A nanobody against an alphaproteobacterial acetyltransferase

We began with a 121-residue nanobody, modelled with its framework and binding loops resting against an acetyltransferase from Alphaproteobacteria. Every structure and binding effect here was computed, and none was measured.

The target: MNADDAPIFGLRHRLTRMAWGITWMLLASWTQPFHGWRRFLLRVFGAKVGRGVYVAPSARIWYPGTLTLKDFCAIADHADIYSMGEIVIGRHAVISKRAHICTGTHDINDTRFQLTTAPIHIGDYAWIAADAFVGPGVTVGEGAVLGTHAVTVKDLAPWTVYIGNPCREIKKRKSFERHDEPVRGWRESRRPAGG

The starting nanobody: QVQLQESGGGLVQAGGSLRLSCAASGRSYSILLVGWYRQAPGKERELVATIFDDGDTYYADSVRGRFTIARDNAKNTVYLQMNSLNPEDTAVYYCNAMVEDRPIGLKDDYWGQGTQVTVSS

Here is the predicted structure of the unmutated complex.
């Protein structure tokens, strides 16, 4: 086995990930009302977590050590944050239910089928809708919207709406002036949906 | 919160037409777009058509020219007119509304319960 096929991560990293998974399952996955506790656990395991960040108890974070969550962003139920590489999620960005933010892939054109990673940056105010997929190395521009069930493996322009699989640029999102109103509902409304 | 109710599904012969409705209720935030999706047995859910708050529309290649999405603002309802149906259009059809409370606030999407469309040969 050569370096291209070798485990990307050493034993210490793998043990840390195992400890993280167990810790989240046992101490966080049932803690719906305790938002600060989940942020604390993420920080202890190396994530950079800003003020007012929401992470659903059912969210799956592969490894906190490469994750940055800026102020007031949200990760909703069952979102899969596959942080093999670095992931940065901007202020007020929303990662909706069951969305996939995936920094890793295999090169299917290489007979060795090697695992590769590339960082993902989700801009401030971006919205990754339910069941959407963001692939490795993608930069999602400030205020961009990736629609429900949409898939991107390419960068998204700021303040632009993309839909479909594969996604297509459909229109500019109406930009908005910043507003000082508190973020309402998403923190209190992140209880498991009845549907 | 926004609640969505689909209707208009049913059984139709190939070449026929159906009109699906998605009625939105609840007082809530600005709806950015409404999309129709479909899921055939054993397949992944796929986008069929989208209508935006300004009236712009989008259609998947598989339905282009056969399906038309339209909105009735007075009834707060989005319609999907499906013409020239073929058996491959058989699926459960769902509407989805992407809701945005600008500039900061609730950003979520809501699904209806789905309506079955069956096209017989």
């Amino acid at each position: 086995m050569n370096a291209d096929d070798a485990p990307i991560f050493g034993l210490r990293h793998r043990l840390t990930r195992m400890a993280w998974g167990i810790t989240w399952m046992l101490l966080a996955s049932w803690t719906q009302p305790f938002h600060g506790w989940r942020r604390f656990l993420l920080r202890v395991f190396g994530a950079k977590v800003g003020r007012g960040v929401y992470v659903a108890p059912s969210a799956r974070i592969w490894y906190p050590g490469t994750l940055t969550l800026k102020d007031f962003c949200a990760i909703a139920d069952h979102a899969d944050i596959y942080s093999m590489g670095e992931i940065v999620i901007g202020r007020h960005a929303v990662i909706s239910k069951r969305a996939h933010i995936c920094t890793g892939t295999h090169d299917i054109n290489d007979t060795r089928f090697q695992l590769t990673t590339a960082p993902i940056h989700i801009g401030d105010y971006a919205w990754i809708a339910a069941d959407a997929f963001v692939g490795p190395g993608v930069t999602v521009g400030e205020g961009a919207v990736l629609g429900t069930h949409a898939v991107t493996v390419k960068d998204l322009a700021p303040w632009t709406v993309y839909i479909g699989n594969p996604c297509r640029e459909i229109k500019k999102r109406k930009s908005f002036e910043r507003h000082d109103e508190p973020v309402r509902g998403w923190r209190e409304s992140r209880r498991p949906a009845g549907g | 919160q926004v609640q969505l109710q689909e209707s208009g599904g049913g059984l139709v012969q190939a070449g026929g037409s159906l009109r699906l409705s998605c009625a939105a209720s609840g007082r809530s935030y600005s709806i950015l777009l409404v999309g129709w999706y479909r899921q055939a047995p054993g397949k992944e859910r796929e986008l069929v058509a989208t209508i935006f708050d300004d009236g712009d529309t989008y259609y998947a290649d598989s339905v282009r020219g056969r399906f038309t999405i339209a909105r009735d603002n007075a009834k707060n309802t989005v319609y999907l007119q499906m013409n020239s149906l073929n058996p491959e259009d058989t699926a459960v059809y769902y509407c989805n509304a992407m809701v945005e409370d600008r500039p900061i606030g609730l950003k979520d999407d809501y699904w209806g319960q789905g309506t079955q469309v069956t096209v017989s040969s």

Numbering ran sequentially along each chain, without an antibody scheme. The binder's CDR2 lay against a hydrophobic patch formed by the target's Val161, Ile163 and Ile170, while CDR1 and CDR3 met at the target's Trp127. Framework and CDR3 residues surrounded the target's Thr148, and acidic binder side chains paired with its Lys97, Arg168, Lys171 and Arg173. All mutations were in the binder, each made on the baseline, the best design up to that point.

1. We first tried p.Tyr58Leu/p.Asp108Tyr. Tyr58 in CDR2 lay against the target's Ile163 and Ile170, and Asp108 in CDR3 formed a salt bridge with its Lys97. The pair made predicted binding much weaker, with no reliable pose. Losing an aromatic surface, a charge pair or both could have been responsible.

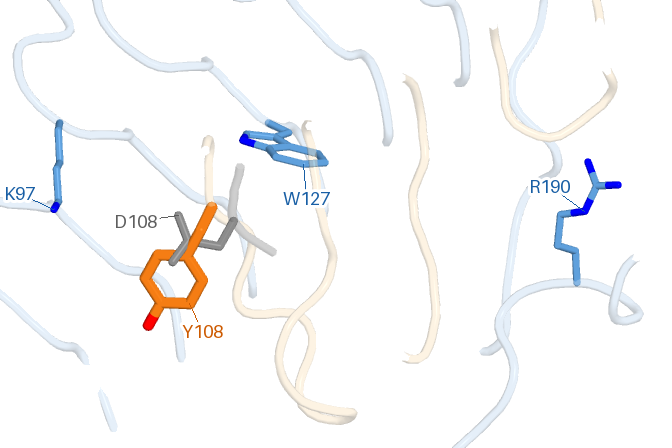
The p.Asp108Tyr site with target Lys97, Trp127 and Arg190, showing the old side chain in gray, the new in orange and target residues in blue. These views use one predicted model apiece and draw its polar contacts as dashes; the text counts only contacts that most of the models share.

2. In p.Met98Ser/p.Arg102Asn, both changes fell in CDR3. Met98 nestled against the target's Trp127, Ala129 and Gly147, while Arg102 had no consistent partner. This was predicted to impair binding severely, and the model could not place the mutant confidently. Serine was perhaps too small and polar to replace methionine there.

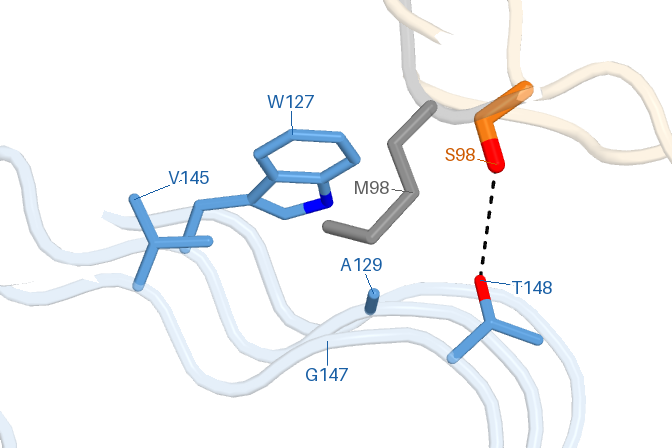
The p.Met98Ser site with target Trp127, Ala129 and Gly147.

3. Next came p.Asp56Tyr/p.Tyr58Ile in CDR2, where Asp56 paired with the target's Lys171 and Tyr58 covered the two isoleucines. The mutant's predicted affinity sank far below the baseline, and its pose was uncertain. As in the first mutant, a ring and a salt bridge went together, so their costs could not be separated.

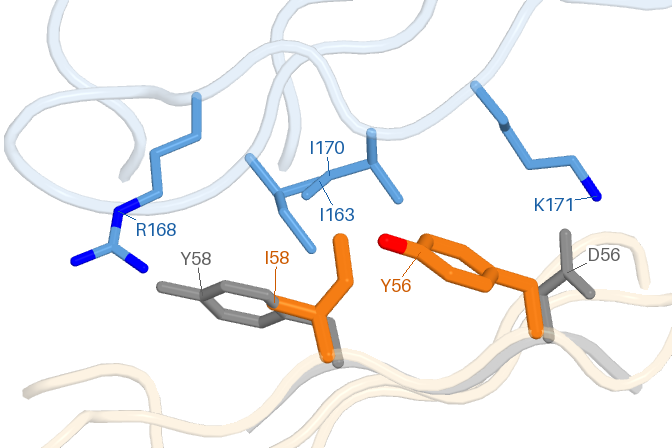
The p.Asp56Tyr/p.Tyr58Ile mutant laid onto the earlier pose, with target Ile163, Ile170 and Lys171.

4. The mutant p.Met98Gln/p.Lys107Arg altered two CDR3 neighbours of the target's Trp127; Lys107 also touched its Val94. When we introduced these, we saw much looser predicted binding and no dependable pose. Glutamine roughly matched methionine in length, so its polarity may have mattered, though the bulkier arginine could also have interfered.

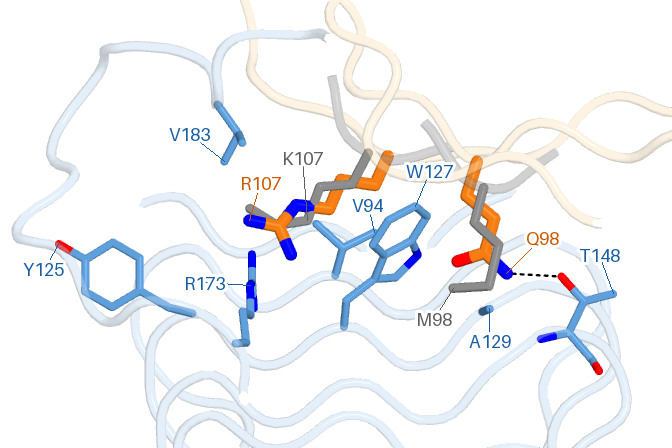
The p.Met98Gln/p.Lys107Arg sites with target Val94, Trp127 and Ala129.

5. We returned to CDR2 with p.Phe52Tyr/p.Asp54Thr. Phe52 sat against the target's Val161, Ile170 and Lys171, and Asp54 formed a salt bridge with that lysine. The changes made computed binding far weaker and left the placement unresolved. An added hydroxyl beside a greasy patch and a missing charge were both plausible causes.

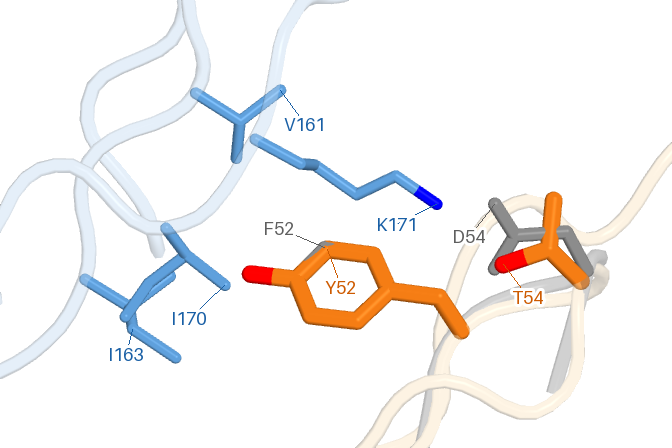
The p.Phe52Tyr/p.Asp54Thr mutant laid onto the earlier pose, with target Val161, Ile170 and Lys171.

6. In p.Phe52Tyr/p.Asn96Tyr, the same ring change accompanied one in CDR3, where Asn96 touched and hydrogen-bonded to the target's Thr148. This was expected to harm binding greatly, and no trustworthy pose emerged. A large ring at 96 might have crowded the threonine, but Tyr52 remained a suspect too.

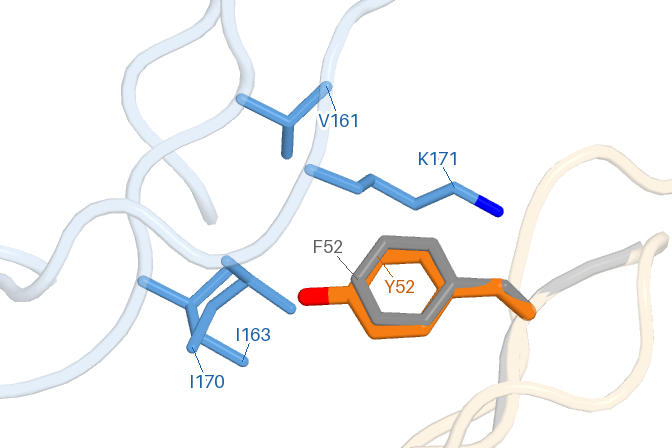
The p.Phe52Tyr site laid onto the earlier pose, with target Val161, Ile163 and Ile170.

7. Then came p.Leu33Val/p.Asp54Glu. Leu33 in CDR1 only grazed the target's Ile163, and Asp54 paired with its Lys171. Predicted affinity fell far below the baseline, without a settled pose. Both changes were conservative, and the contacts offered no clear explanation, although glutamate's extra length might have misplaced the charge.

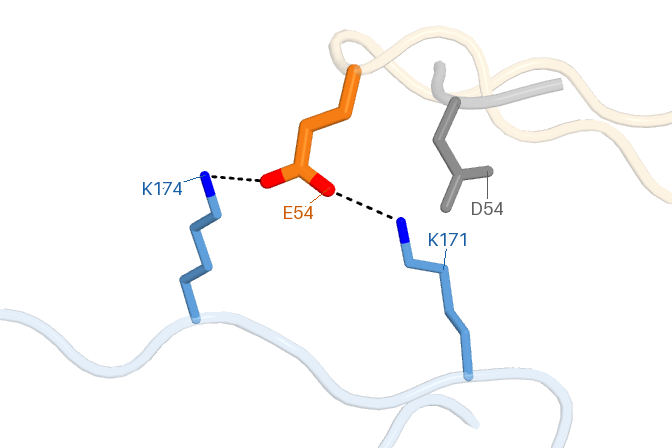
The p.Asp54Glu site with target Lys171 and Lys174.

8. The mutant p.Asp101Val/p.Gly105Asp changed two CDR3 residues that lacked steady contact with the target. On introducing them, we saw tighter predicted binding, and this became the baseline. The pose shifted: Val101 met the target's Val94, while Asp105 remained unpartnered. The binder's Tyr37 also reached target His149, and its Leu106 reached target Tyr54 and Ala74. The added packing may have helped, but neither mutation could be credited alone.

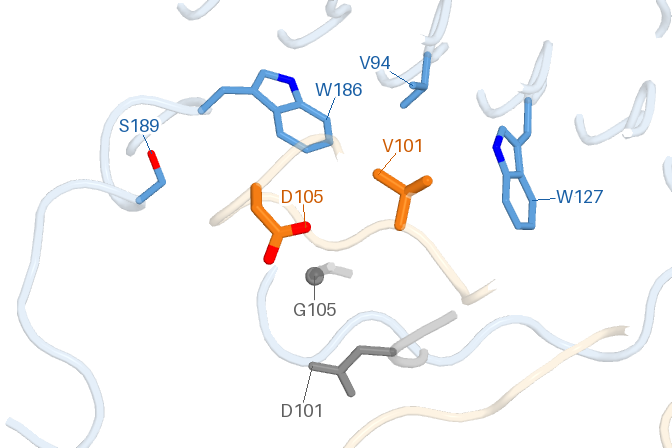
The p.Asp101Val/p.Gly105Asp sites, with the old binder laid onto the new pose, and target Val94, Trp127 and Trp186.

9. With p.Tyr58Lys/p.Pro103Leu, we replaced the ring over the target's Ile163 and Ile170, along with a CDR3 proline that had no regular partner. This made predicted binding much weaker, with no credible pose. Lysine plausibly suited neither the hydrophobic patch nor the nearby target Arg168. Every Tyr58 replacement had fared poorly, though always alongside another mutation.

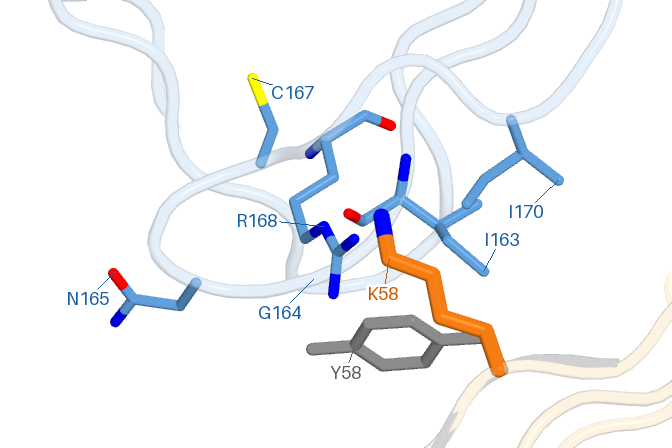
The p.Tyr58Lys site laid onto the earlier pose, with target Ile163, Arg168 and Ile170.

10. In p.Met98Gln/p.Asp105Gly, Met98 was the residue against the target's Trp127, Ala129 and Gly147, and Asp105 had no lasting contact. The pair was predicted to impair binding badly, and the pose became uncertain. Glycine at 105 had been compatible with the starting pose, which pointed towards the polar substitution at 98 as the likelier cause.

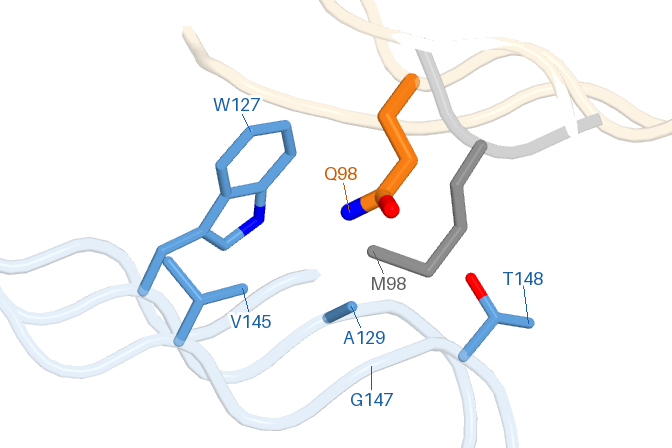
The p.Met98Gln site with target Trp127, Ala129 and Gly147.

11. We stayed in CDR3 for p.Arg102Gly/p.Leu106Asn. Arg102 brushed the target's His179, and Leu106 rested on its Tyr54, Ala74 and Ala76. The mutant's predicted affinity dropped far below the baseline. In a shifted pose, neither new residue held a contact, and binder Thr50 and Asp108 lost touch with target Ile163 and Ser96, respectively. Removing leucine's hydrophobic surface may have unseated the loop, with glycine adding flexibility.

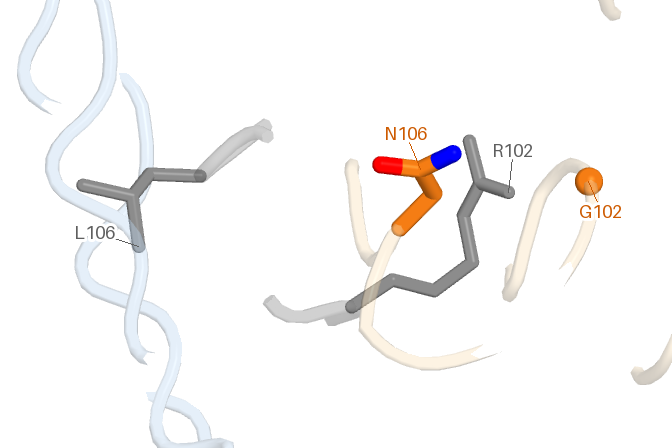
The p.Arg102Gly/p.Leu106Asn sites, with the old binder laid onto the new pose and no target residue near enough to draw.

12. Next was p.Leu32Phe/p.Pro103Arg. Leu32 in CDR1 leaned on the target's Trp127, while Pro103 had no steady partner. With these in place, we saw tighter predicted binding and took a new baseline. Phe32 spanned the target's Trp127 and Val161, and Arg103 stayed free. As the pose shifted, binder Trp111 gained a hydrogen bond to target Asp131, and the Asp108 backbone gained one to target Lys97. Binder Lys107 left that like-charged lysine, though contacts with target His149 and Ser96 were lost. The larger ring plausibly filled space better, but it was not tested alone.

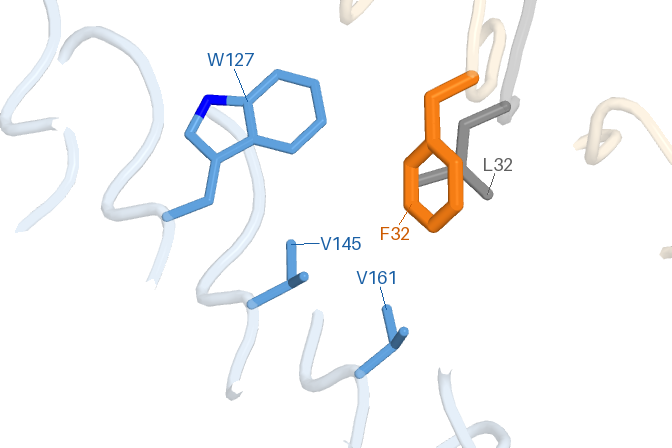
The p.Leu32Phe site with target Trp127, Val145 and Val161.

13. The mutant p.Phe52Lys/p.Arg103Tyr replaced the ring against the target's Val161, Ile170 and Lys171, plus the unpartnered arginine. It made computed binding far weaker, and no convincing pose was found. A positive charge on a hydrophobic patch, beside a target lysine, seemed the likelier problem.

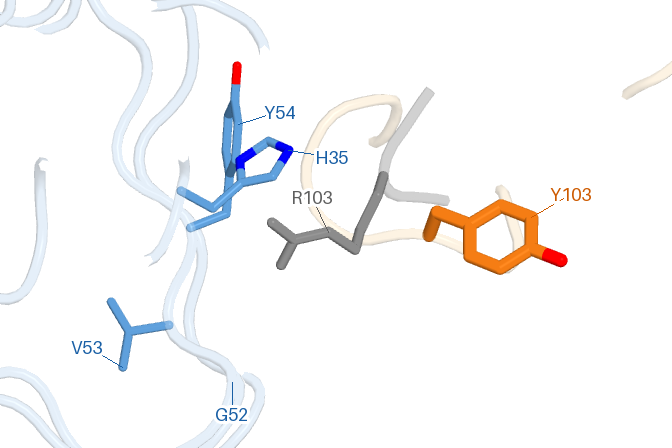
The p.Arg103Tyr site laid onto the earlier pose, with target His35, Val53 and Tyr54.

14. In p.Tyr29Phe/p.Val101Asp, neither Tyr29 in CDR1 nor, by then, Val101 touched the target consistently. The pair was predicted to improve binding, and it became the baseline. Neither new residue made steady contact, but the pose shifted. Binder Arg102 reached the target's Phe176 and hydrogen-bonded to its Lys174 backbone, despite approaching the like-charged Arg173. Binder Asp108 lost its backbone bond to target Lys97, and Asp109 its salt bridge to target Arg98. The predicted benefit was presumably indirect, and evidently did not require keeping Val101.

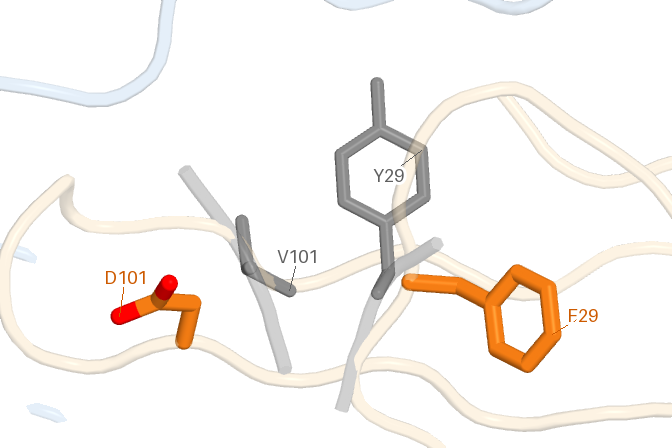
The p.Tyr29Phe/p.Val101Asp sites, with the old binder laid onto the new pose and no target residue within drawing range.

15. We then tried p.Ile104Tyr/p.Tyr110Ser in CDR3. Ile104 had no stable contact, and Tyr110 just reached the target's Arg190. Predicted affinity fell below the baseline. Tyr104 only skimmed the target's Arg191, Ser110 held no contact, and the shifted pose lost Arg102's contacts with target Lys174 and Phe176. These peripheral residues may have helped to shape the loop.

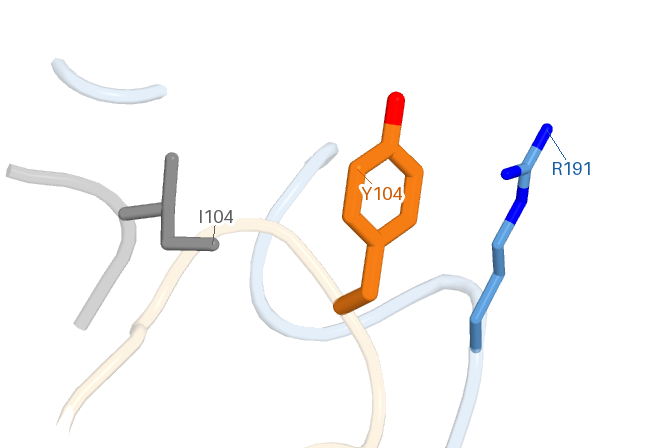
The p.Ile104Tyr site, with the old binder laid onto the new pose, and target Arg191.

16. In p.Phe32Trp/p.Phe52Tyr, two rings grew. Phe32 touched the target's Trp127 and Val161, and Phe52 its Val161, Ile170 and Lys171. On introducing both, we saw much looser predicted binding. Trp32 kept both partners, but Tyr52 lost Val161, and binder Met98 lost target Ala129. The larger side chains may have disturbed a snug fit. Tyr52 had fared poorly with every companion mutation, suggesting that its hydroxyl was unwelcome.

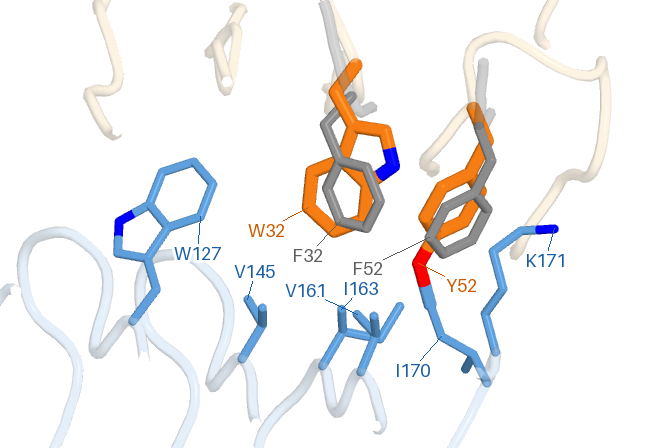
The p.Phe32Trp/p.Phe52Tyr sites with target Trp127, Val161, Ile170 and Lys171.

The best design was mutant 14, carrying p.Tyr29Phe/p.Leu32Phe/p.Pro103Arg/p.Gly105Asp relative to the start. Its predicted binding was far better, with a confidently modelled interface. There, Asp105 hydrogen-bonded to the target's His92 and Trp186 backbone, and Leu106 lay against the target's Arg190.

Its sequence: QVQLQESGGGLVQAGGSLRLSCAASGRSFSIFLVGWYRQAPGKERELVATIFDDGDTYYADSVRGRFTIARDNAKNTVYLQMNSLNPEDTAVYYCNAMVEDRRIDLKDDYWGQGTQVTVSS

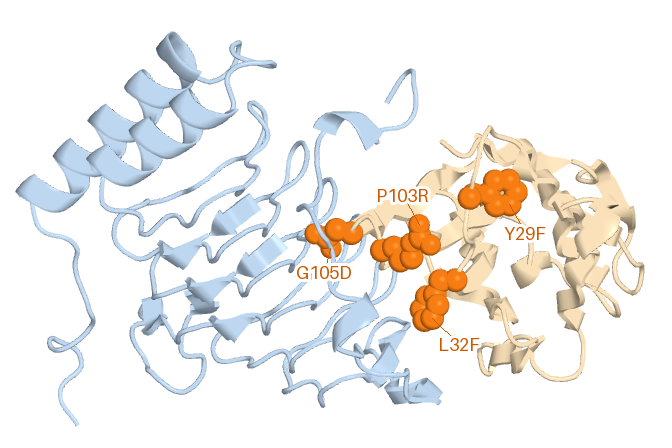
The final complex, with the target in pale blue, the binder in pale orange and side chains that differ from the start as orange spheres.

So what did this target want? Mutations always came in pairs, so individual preferences remained inferences. The predictions favored hydrophobic cover from Trp127 across Val161, Ile163 and Ile170 on the target, supplied by binder phenylalanines at 32 and 52, tyrosine at 58 and methionine at 98. They favored keeping binder Tyr37 and Asn96 hydrogen-bonded to target Thr148, and acids facing the target's basic residues: Asp54 and Asp56 at Lys171, Asp61 at Arg168, Glu100 at Arg173, and Asp108 at Lys97. Binder Arg102, Asp105, Leu106 and Lys107 completed the CDR3 contacts.

The predictions argued against polar replacements at 98 or 106, losing the ring at 58, adding a hydroxyl or charge at 52, and enlarging both phenylalanines together. Every predicted gain left the central side chains at 52, 58 and 98 intact, and included a change at a CDR3 position with no steady contact of its own.